# Shaping a nanobody against a RelE/ParE family toxin

The target is a type II toxin-antitoxin system RelE/ParE family toxin from Raoultibacter: MTVVKRTGTFNENVLAKVDSIRVLNEIERKIILLETVPSLGANDLPASIQHRFGTNVRRIVCPPFLIIYEYFEDADVVIVYDLIHGRQAY

The starting binder is a nanobody: QVQLQESGGGLVQAGGSLRLSCAASGSISSFLALGWYRQAPGKQRELVAAILRSGKTEYANSVKGRFTISRDNAANTVYLQMNSLKPEDTAVYYCNVRLYGRDGGTANYWGQGTQVTVSS

Predicted complex (target, then binder):
Amino acid sequence: MTVVKRTGTFNENVLAKVDSIRVLNEIERKIILLETVPSLGANDLPASIQHRFGTNVRRIVCPPFLIIYEYFEDADVVIVYDLIHGRQAY
Amino acid sequence: QVQLQESGGGLVQAGGSLRLSCAASGSISSFLALGWYRQAPGKQRELVAAILRSGKTEYANSVKGRFTISRDNAANTVYLQMNSLKPEDTAVYYCNVRLYGRDGGTANYWGQGTQVTVSS
Repeated sequence: MTVVKRTGTFNENVLAKVDSIRVLNEIERKIILLETVPSLGANDLPASIQHRFGTNVRRIVCPPFLIIYEYFEDADVVIVYDLIHGRQAY
Repeated sequence: QVQLQESGGGLVQAGGSLRLSCAASGSISSFLALGWYRQAPGKQRELVAAILRSGKTEYANSVKGRFTISRDNAANTVYLQMNSLKPEDTAVYYCNVRLYGRDGGTANYWGQGTQVTVSS
């Protein structure tokens, strides 16, 4: 199983920004799925996001948010970098 | 570490009321979310009611106006008042507590469940 790690920035943004149990449940479900499907997220991020996080990041949509993460295939590790509002990403 | 114990389930006729309780063995004052979920035979577990860190409450559409989630922080207990019960409310009811974790993440705790059966 892929090891999934979360940054402090991600955790703090969940605490600060998520005020819906349904959204919280979806975020948690997607994080769990990364243990078995680390390529789940799309890699079609705009240049503004790539400047912030690097060119190898992926996104998962959990409206109104995006989960930004990177999969390090050689180590079989996912690092979940951030939770950002989809409107602010583009 | 938190252990959760549900109580208050049972058999009740349609139109009746039950009050579920969830006692926590450790402090839940740092909660991110407190909630009740239910699972009927052959169905997925579904949200019934939740209290968020902000104090906001949320309910499944099927229970709005009939069920009320509340808590007693001093007693370290979460409640679900269920009024106007219907046979469709028959399920195992689970308490869920999500605490703010040490690293800014969450710790997620579940009770073992209590059966609610509503006869027609």

Numbering runs sequentially along each chain, without an antibody numbering scheme. The site on the target includes Arg6 on a strand, a helical stretch from Asn11 to Lys17, the Val18–Ser20 loop, and helical Ile21, Leu24, Asn25 and Glu28. The binder meets it with its three CDR loops and part of its framework.

All structures and binding effects here come from computation, not measurement. Each mutant is compared with the parent, the best design so far.

## CDR3 and CDR1 along the helices

Before I put proline in place of CDR3's Thr106 on the order sheet, tell me: does it hurt binding? No, it is predicted to help. Threonine only grazes the target's Arg6 and Glu28, while proline rests against both and may also stiffen the loop. The binder's Tyr100 gains a hydrogen bond to target Asn11, although its Tyr37 loses one to Asn25 and its Lys56 and Glu58 give up contacts with the target's loop. This mutant becomes the parent.

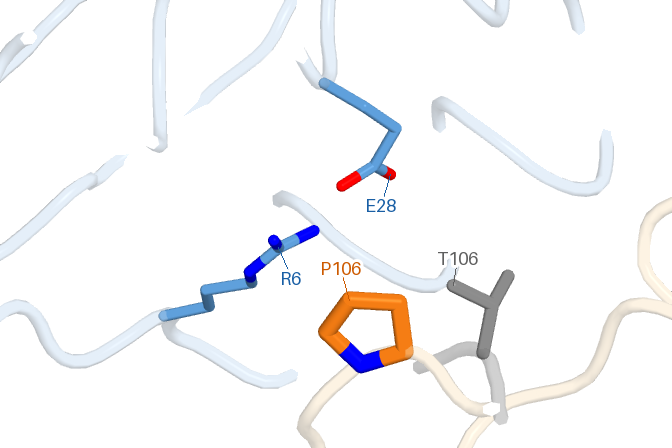
Proline (orange) in place of Thr106 (gray), with target Arg6 and Glu28 (blue). Here and below, any dashes link polar atoms that lie close in one sampled model; the description keeps to bonds found in a majority of the models.

Does isoleucine in place of Leu32, in CDR1, weaken or strengthen binding? It strengthens predicted binding. In the parent, leucine lies against target Leu15, whereas isoleucine touches Leu24 as well. Branching closer to the backbone probably suits this hydrophobic patch. The edit is kept.

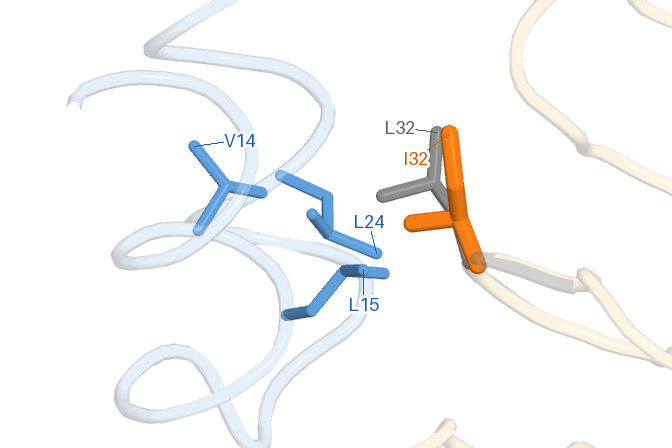
Isoleucine in place of Leu32, with target Val14, Leu15 and Leu24.

Tell me whether methionine in place of CDR3's Arg98 affects binding. It seems to: predicted binding weakens sharply. Arginine hydrogen-bonds to target Asn25, and methionine trades that for contact with Leu24. A nonpolar contact apparently cannot make up for the polar one, so Arg98 stays.

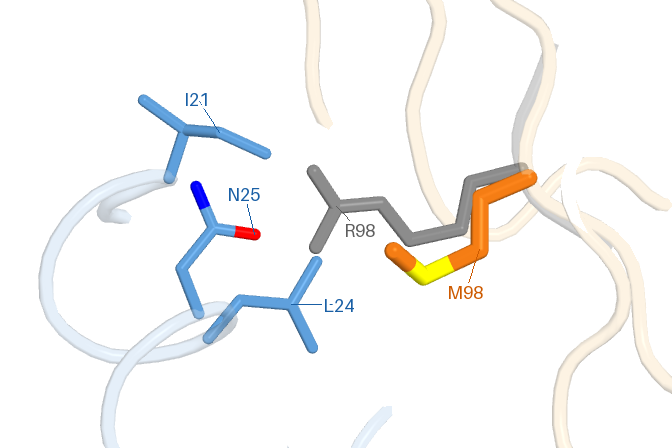
Methionine in place of Arg98, with target Ile21, Leu24 and Asn25.

## Around Ile21 and the Asp19 loop, with edits farther afield

Before I order glutamate in place of CDR2's Ala50, would it hurt binding? Yes, modelled binding suffers badly. Alanine sits against target Ile21, and the mutant has no reliable docked arrangement. A larger, charged group is probably hard to bury against that hydrocarbon side chain. Ala50 stays.

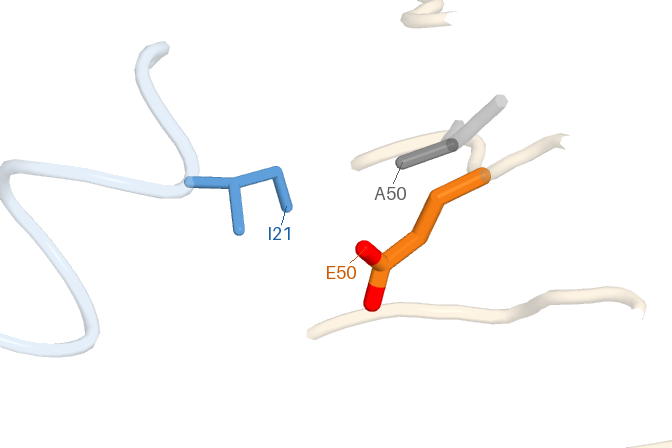
Glutamate in place of Ala50, with target Ile21.

Does threonine in place of Gly101, in CDR3, weaken or strengthen binding? Neither; the prediction is about steady. Neither residue keeps in touch with the target, and the loss of contact between binder Pro106 and target Glu28 has little apparent cost. The parent is unchanged.

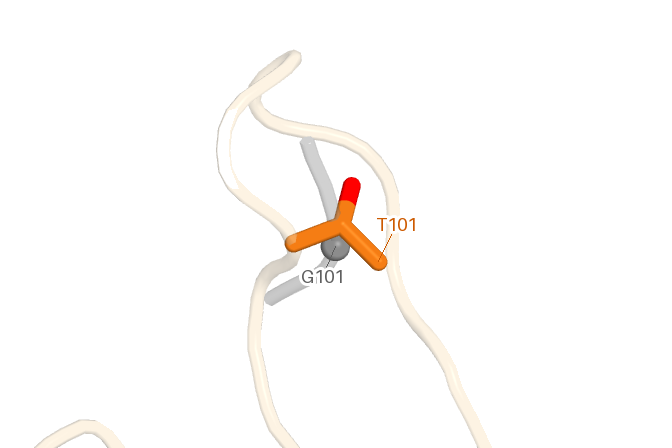
Threonine in place of Gly101, with no target residue close enough to draw.

Tell me whether isoleucine in place of CDR2's Ser54 affects binding. It seems to: computed binding improves. Serine just brushes target Leu15, Val18 and Asp19, while isoleucine settles against Ala16, Lys17 and Asp19. Even charged residues offer carbon atoms to lean on, and isoleucine's shape seems to fit them. The edit is carried forward.

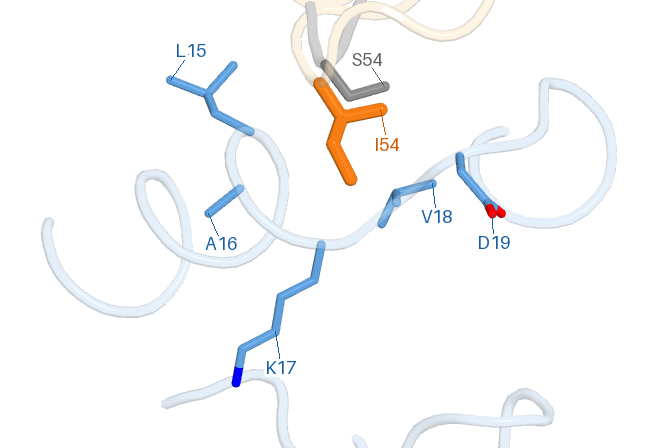
Isoleucine in place of Ser54, with the target stretch from Leu15 to Asp19.

Suppose I order glutamate in place of Leu52 in CDR2, with phenylalanine in place of Tyr100 and isoleucine in place of Pro106 in CDR3: does binding suffer? Yes, severely, in the prediction. In the parent, Leu52 covers target Asp19, Ser20 and Ile21; Tyr100 lies against Asn11 and Leu15 and hydrogen-bonds to the Asn11 backbone; and Pro106 meets Arg6 and Glu28.

The mutant cannot be placed with confidence. An acid beside Asp19, the missing tyrosine hydroxyl and the lost proline ring could each contribute, but their effects cannot be separated. None is kept.

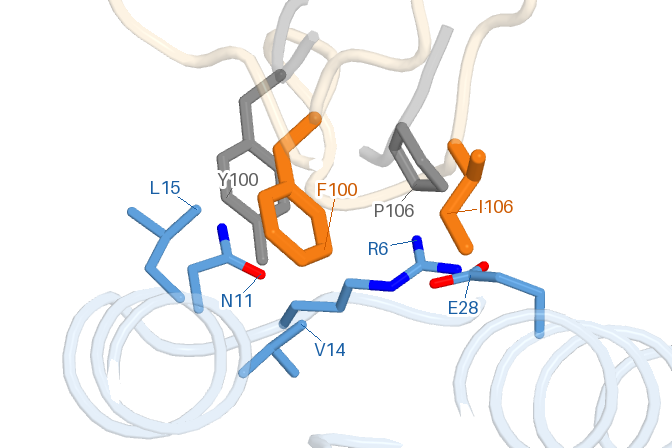
Phenylalanine in place of Tyr100 and isoleucine in place of Pro106, laid onto the parent's pose, with target Arg6, Asn11, Val14, Leu15 and Glu28.

Does glycine in place of CDR1's Ser30 weaken or strengthen binding? Neither; modelled binding hardly moves. Neither residue makes lasting contact with the target, so there is probably little to lose. The parent keeps its serine.

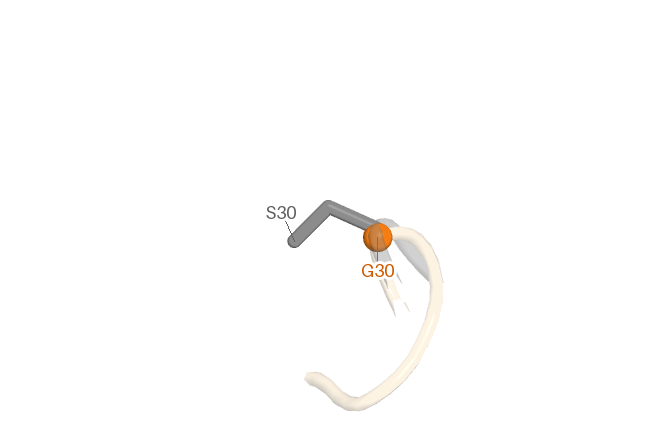
Glycine in place of Ser30, with no target residue near enough to show.

Tell me whether glycine in place of Leu52, leucine in place of Ile54 and tryptophan in place of Tyr100 together affect binding. They seem to: predicted binding falls steeply. Glycine gives up Leu52's hold on the target's loop, only skimming Asp19, and Leu54 keeps Asp19 but leaves Ala16 and Lys17. Tryptophan spreads beyond Asn11 and Leu15 to Phe10, Val14, Leu24 and Glu28, still hydrogen-bonding to Asn11.

The CDR2 backbone forms new hydrogen bonds to Asp19, but binder Lys56 loses its salt bridge there, Leu47 leaves Ile21 and Gly104 loses its hydrogen bond to Asn11. New contacts need not mean a better fit, though no single edit can be blamed. The parent stands.

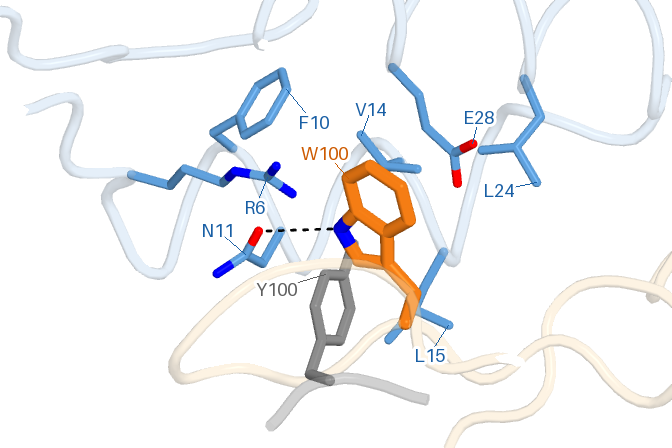
Tryptophan in place of Tyr100, with target residues including Phe10, Asn11, Val14, Leu15, Leu24 and Glu28.

## CDR2 and CDR3 across Leu15 and its neighbors

Before glutamate in place of CDR2's Arg53 goes on the order sheet, tell me: does it hurt? Yes, expected binding suffers greatly. Arginine leans on target Leu15, and the mutant finds no convincing pose. Negative charge may be unwelcome on a loop facing Asp19, though the contacts do not establish this. The edit is dropped.

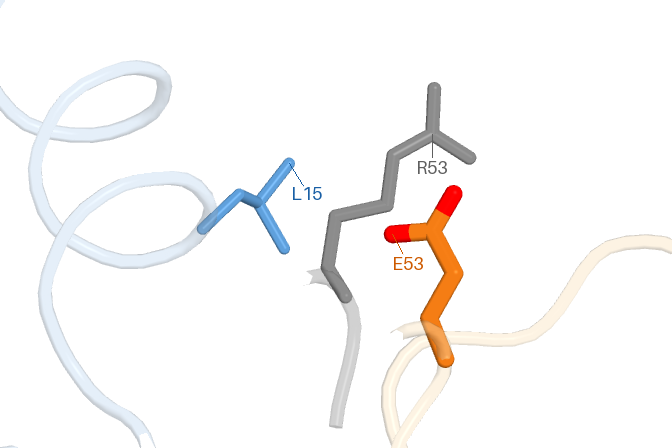
Glutamate in place of Arg53, with target Leu15.

Do histidine in place of Arg53, leucine in place of Arg98 and threonine in place of Pro106 weaken or strengthen binding? Together they weaken predicted binding. Histidine preserves the contact with target Leu15. Leucine touches Leu24, as Arg98 does in this parent, but cannot hydrogen-bond to Asn25. Threonine gains a hydrogen bond to Glu28 and lets go of Arg6. The result fits the earlier single edits at 98 and 106 without isolating a cause. The parent remains.

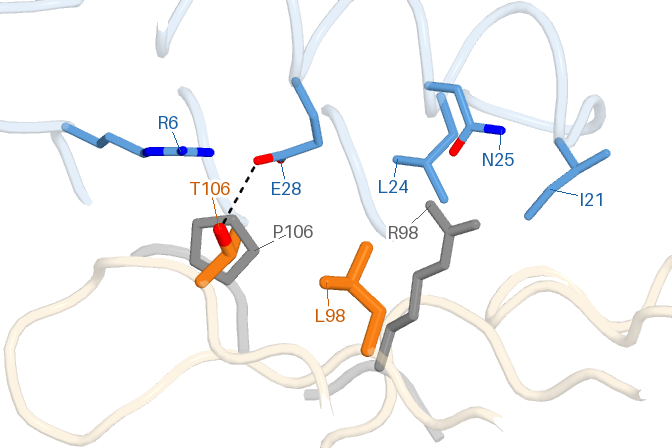
Threonine in place of Pro106 and leucine in place of Arg98, with target Arg6, Ile21, Leu24, Asn25 and Glu28.

Tell me whether leucine in place of Ile54, on its own, affects binding. It seems to: computed binding becomes far weaker. Both isomers touch target Ala16, Lys17 and Asp19, so the contacts do not explain the gap. Hydrophobicity alone appears insufficient here, and isoleucine's branching may matter. Ile54 stays.

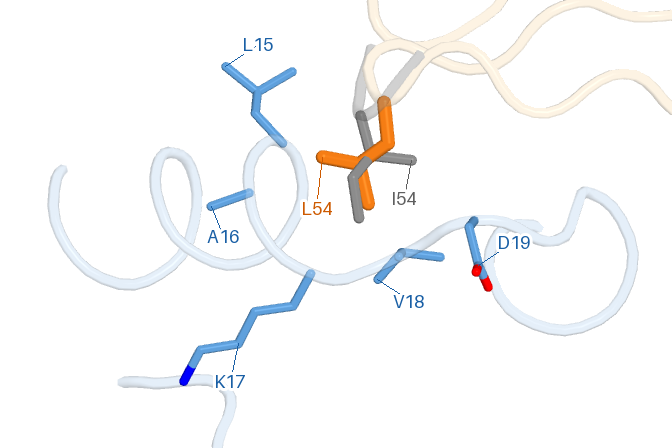
Leucine in place of Ile54, with target Leu15 through Asp19.

If I order alanine in place of Arg53, arginine in place of CDR3's Leu99 and threonine in place of Gly101, does binding suffer? No, it is predicted to improve. Alanine still touches target Leu15, and positions 99 and 101 have no stable target contact before or after. Elsewhere, binder Leu52 reaches Leu24 as Arg98 leaves it, and Tyr100 adds a hydrogen bond to Asn11. Thr101 alone was about neutral in an earlier parent, but the gain cannot be assigned to one edit. All three are carried forward.

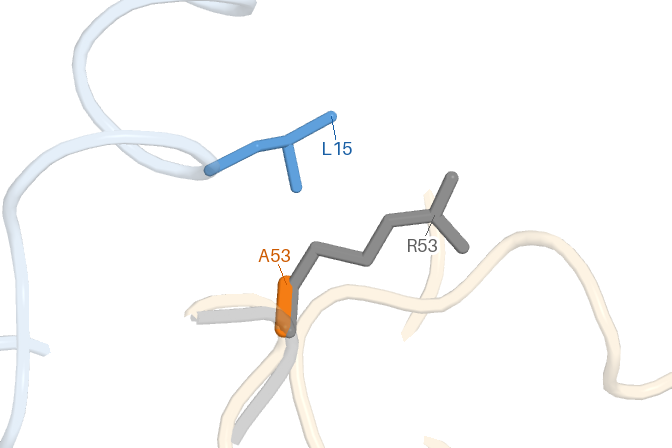
Alanine in place of Arg53, with target Leu15.

## Charged edges and the Ile21–Leu24 face

Does histidine in place of CDR2's Lys56 weaken or strengthen binding? It weakens modelled binding. Histidine still touches target Asp19 but loses lysine's salt bridge, probably because it is shorter and mostly uncharged. Binder Tyr100 also loses a hydrogen bond to Asn11. Lys56 stays.

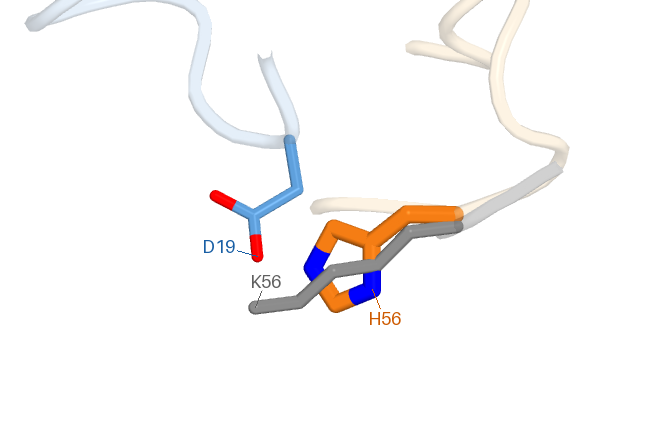
Histidine in place of Lys56, with target Asp19.

Tell me whether aspartate in place of CDR3's Gly105 affects binding. It doesn't appear to, in the prediction. Glycine scarcely reaches target Arg6, while aspartate forms a salt bridge with it, and contact with Leu24 passes from binder Leu52 to Arg98. The new charge pair may gain little over contact with water. The parent is retained.

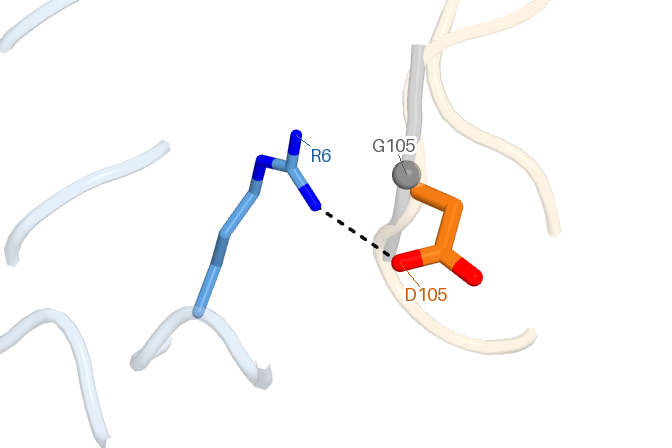
Aspartate in place of Gly105, with target Arg6.

Before I order lysine in place of CDR1's Ala33, would it hurt binding? Yes, predicted binding suffers heavily. Alanine lightly touches target Ile21 and Leu24, and with lysine no dependable complex emerges. The long, charged side chain probably lacks both room and a partner on this hydrophobic face. Ala33 stays.

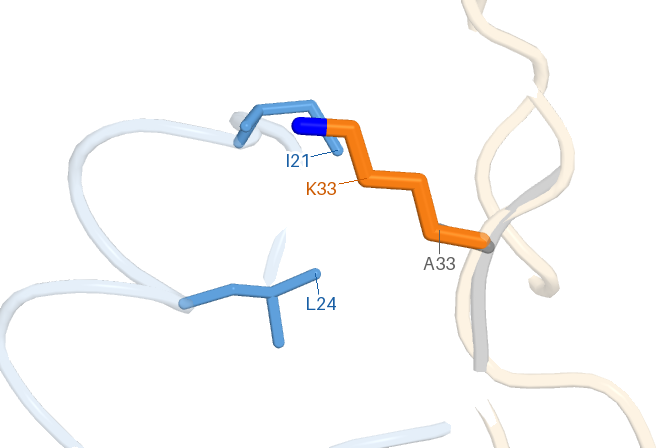
Lysine in place of Ala33, laid onto the parent's pose, with target Ile21 and Leu24.

Do leucine in place of Ala50, serine in place of Ala53 and leucine in place of Arg98 weaken or strengthen binding? They weaken computed binding by a wide margin. Leu50 still meets target Ile21, and Ser53 keeps Leu15 while adding a hydrogen bond to its backbone. Leu98 loses the bond to Asn25 and only grazes Leu24.

Binder Lys56 gains a hydrogen bond to the Asp19 backbone, but Leu47 loses Ile21, Leu52 loses Leu24 and Ile54 loses Lys17. Crowding at 50 and the missing arginine are both plausible causes. None of the edits is kept.

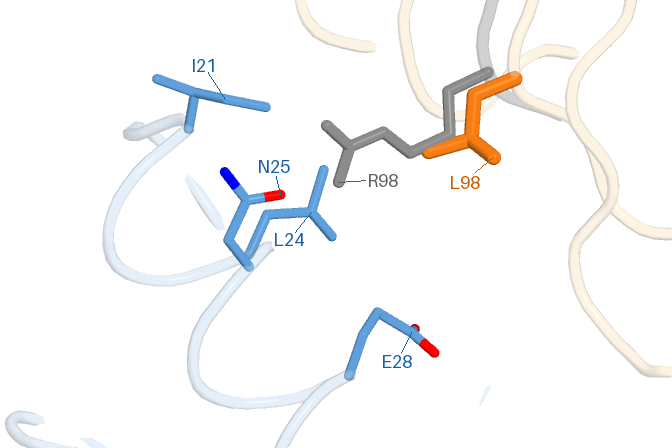
Leucine in place of Arg98, with target Ile21, Leu24, Asn25 and Glu28.

## What this target wants from a binder

The best design carries Ile32, Ala53, Ile54, Arg99, Thr101 and Pro106. It is predicted to bind far better than the start, with a confidently modelled interface: QVQLQESGGGLVQAGGSLRLSCAASGSISSFIALGWYRQAPGKQRELVAAILAIGKTEYANSVKGRFTISRDNAANTVYLQMNSLKPEDTAVYYCNVRRYTRDGGPANYWGQGTQVTVSS

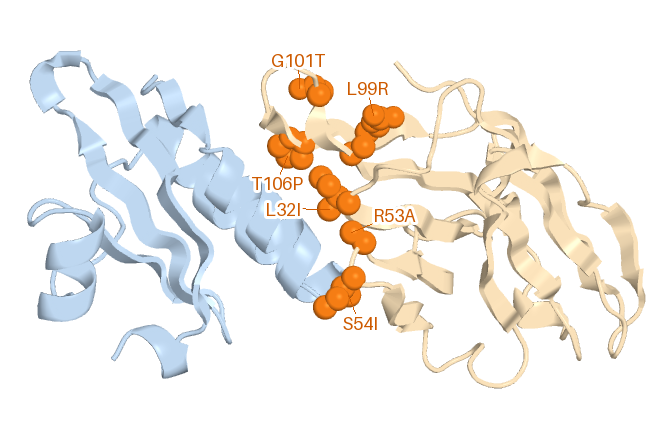
The final complex, with the target pale blue, the binder pale orange and side chains that differ from the start as orange spheres.

The predictions favor closely fitted nonpolar side chains on the binder: isoleucine at 32 against target Leu15 and Leu24, isoleucine at 54 against Ala16, Lys17 and Asp19, and proline at 106 against Arg6 and Glu28. The best design also keeps Leu47 and Ala50 on Ile21, and Leu52 across Asp19, Ser20 and Leu24. Alanine suffices at 53.

They also favor polar anchors, with the binder's Arg98 bonded to target Asn25 and Lys56 paired with Asp19. Tyr100 and the Gly104 backbone hydrogen-bond to Asn11, and Glu58 to the Ile21 backbone, though none of these three is tested alone.

The predictions argue against lysine at 33, glutamate at 50 or 53, leucine at 54, histidine at 56 and nonpolar replacements for Arg98. Single edits at 30, 101 and 105 change little, even when one adds a salt bridge.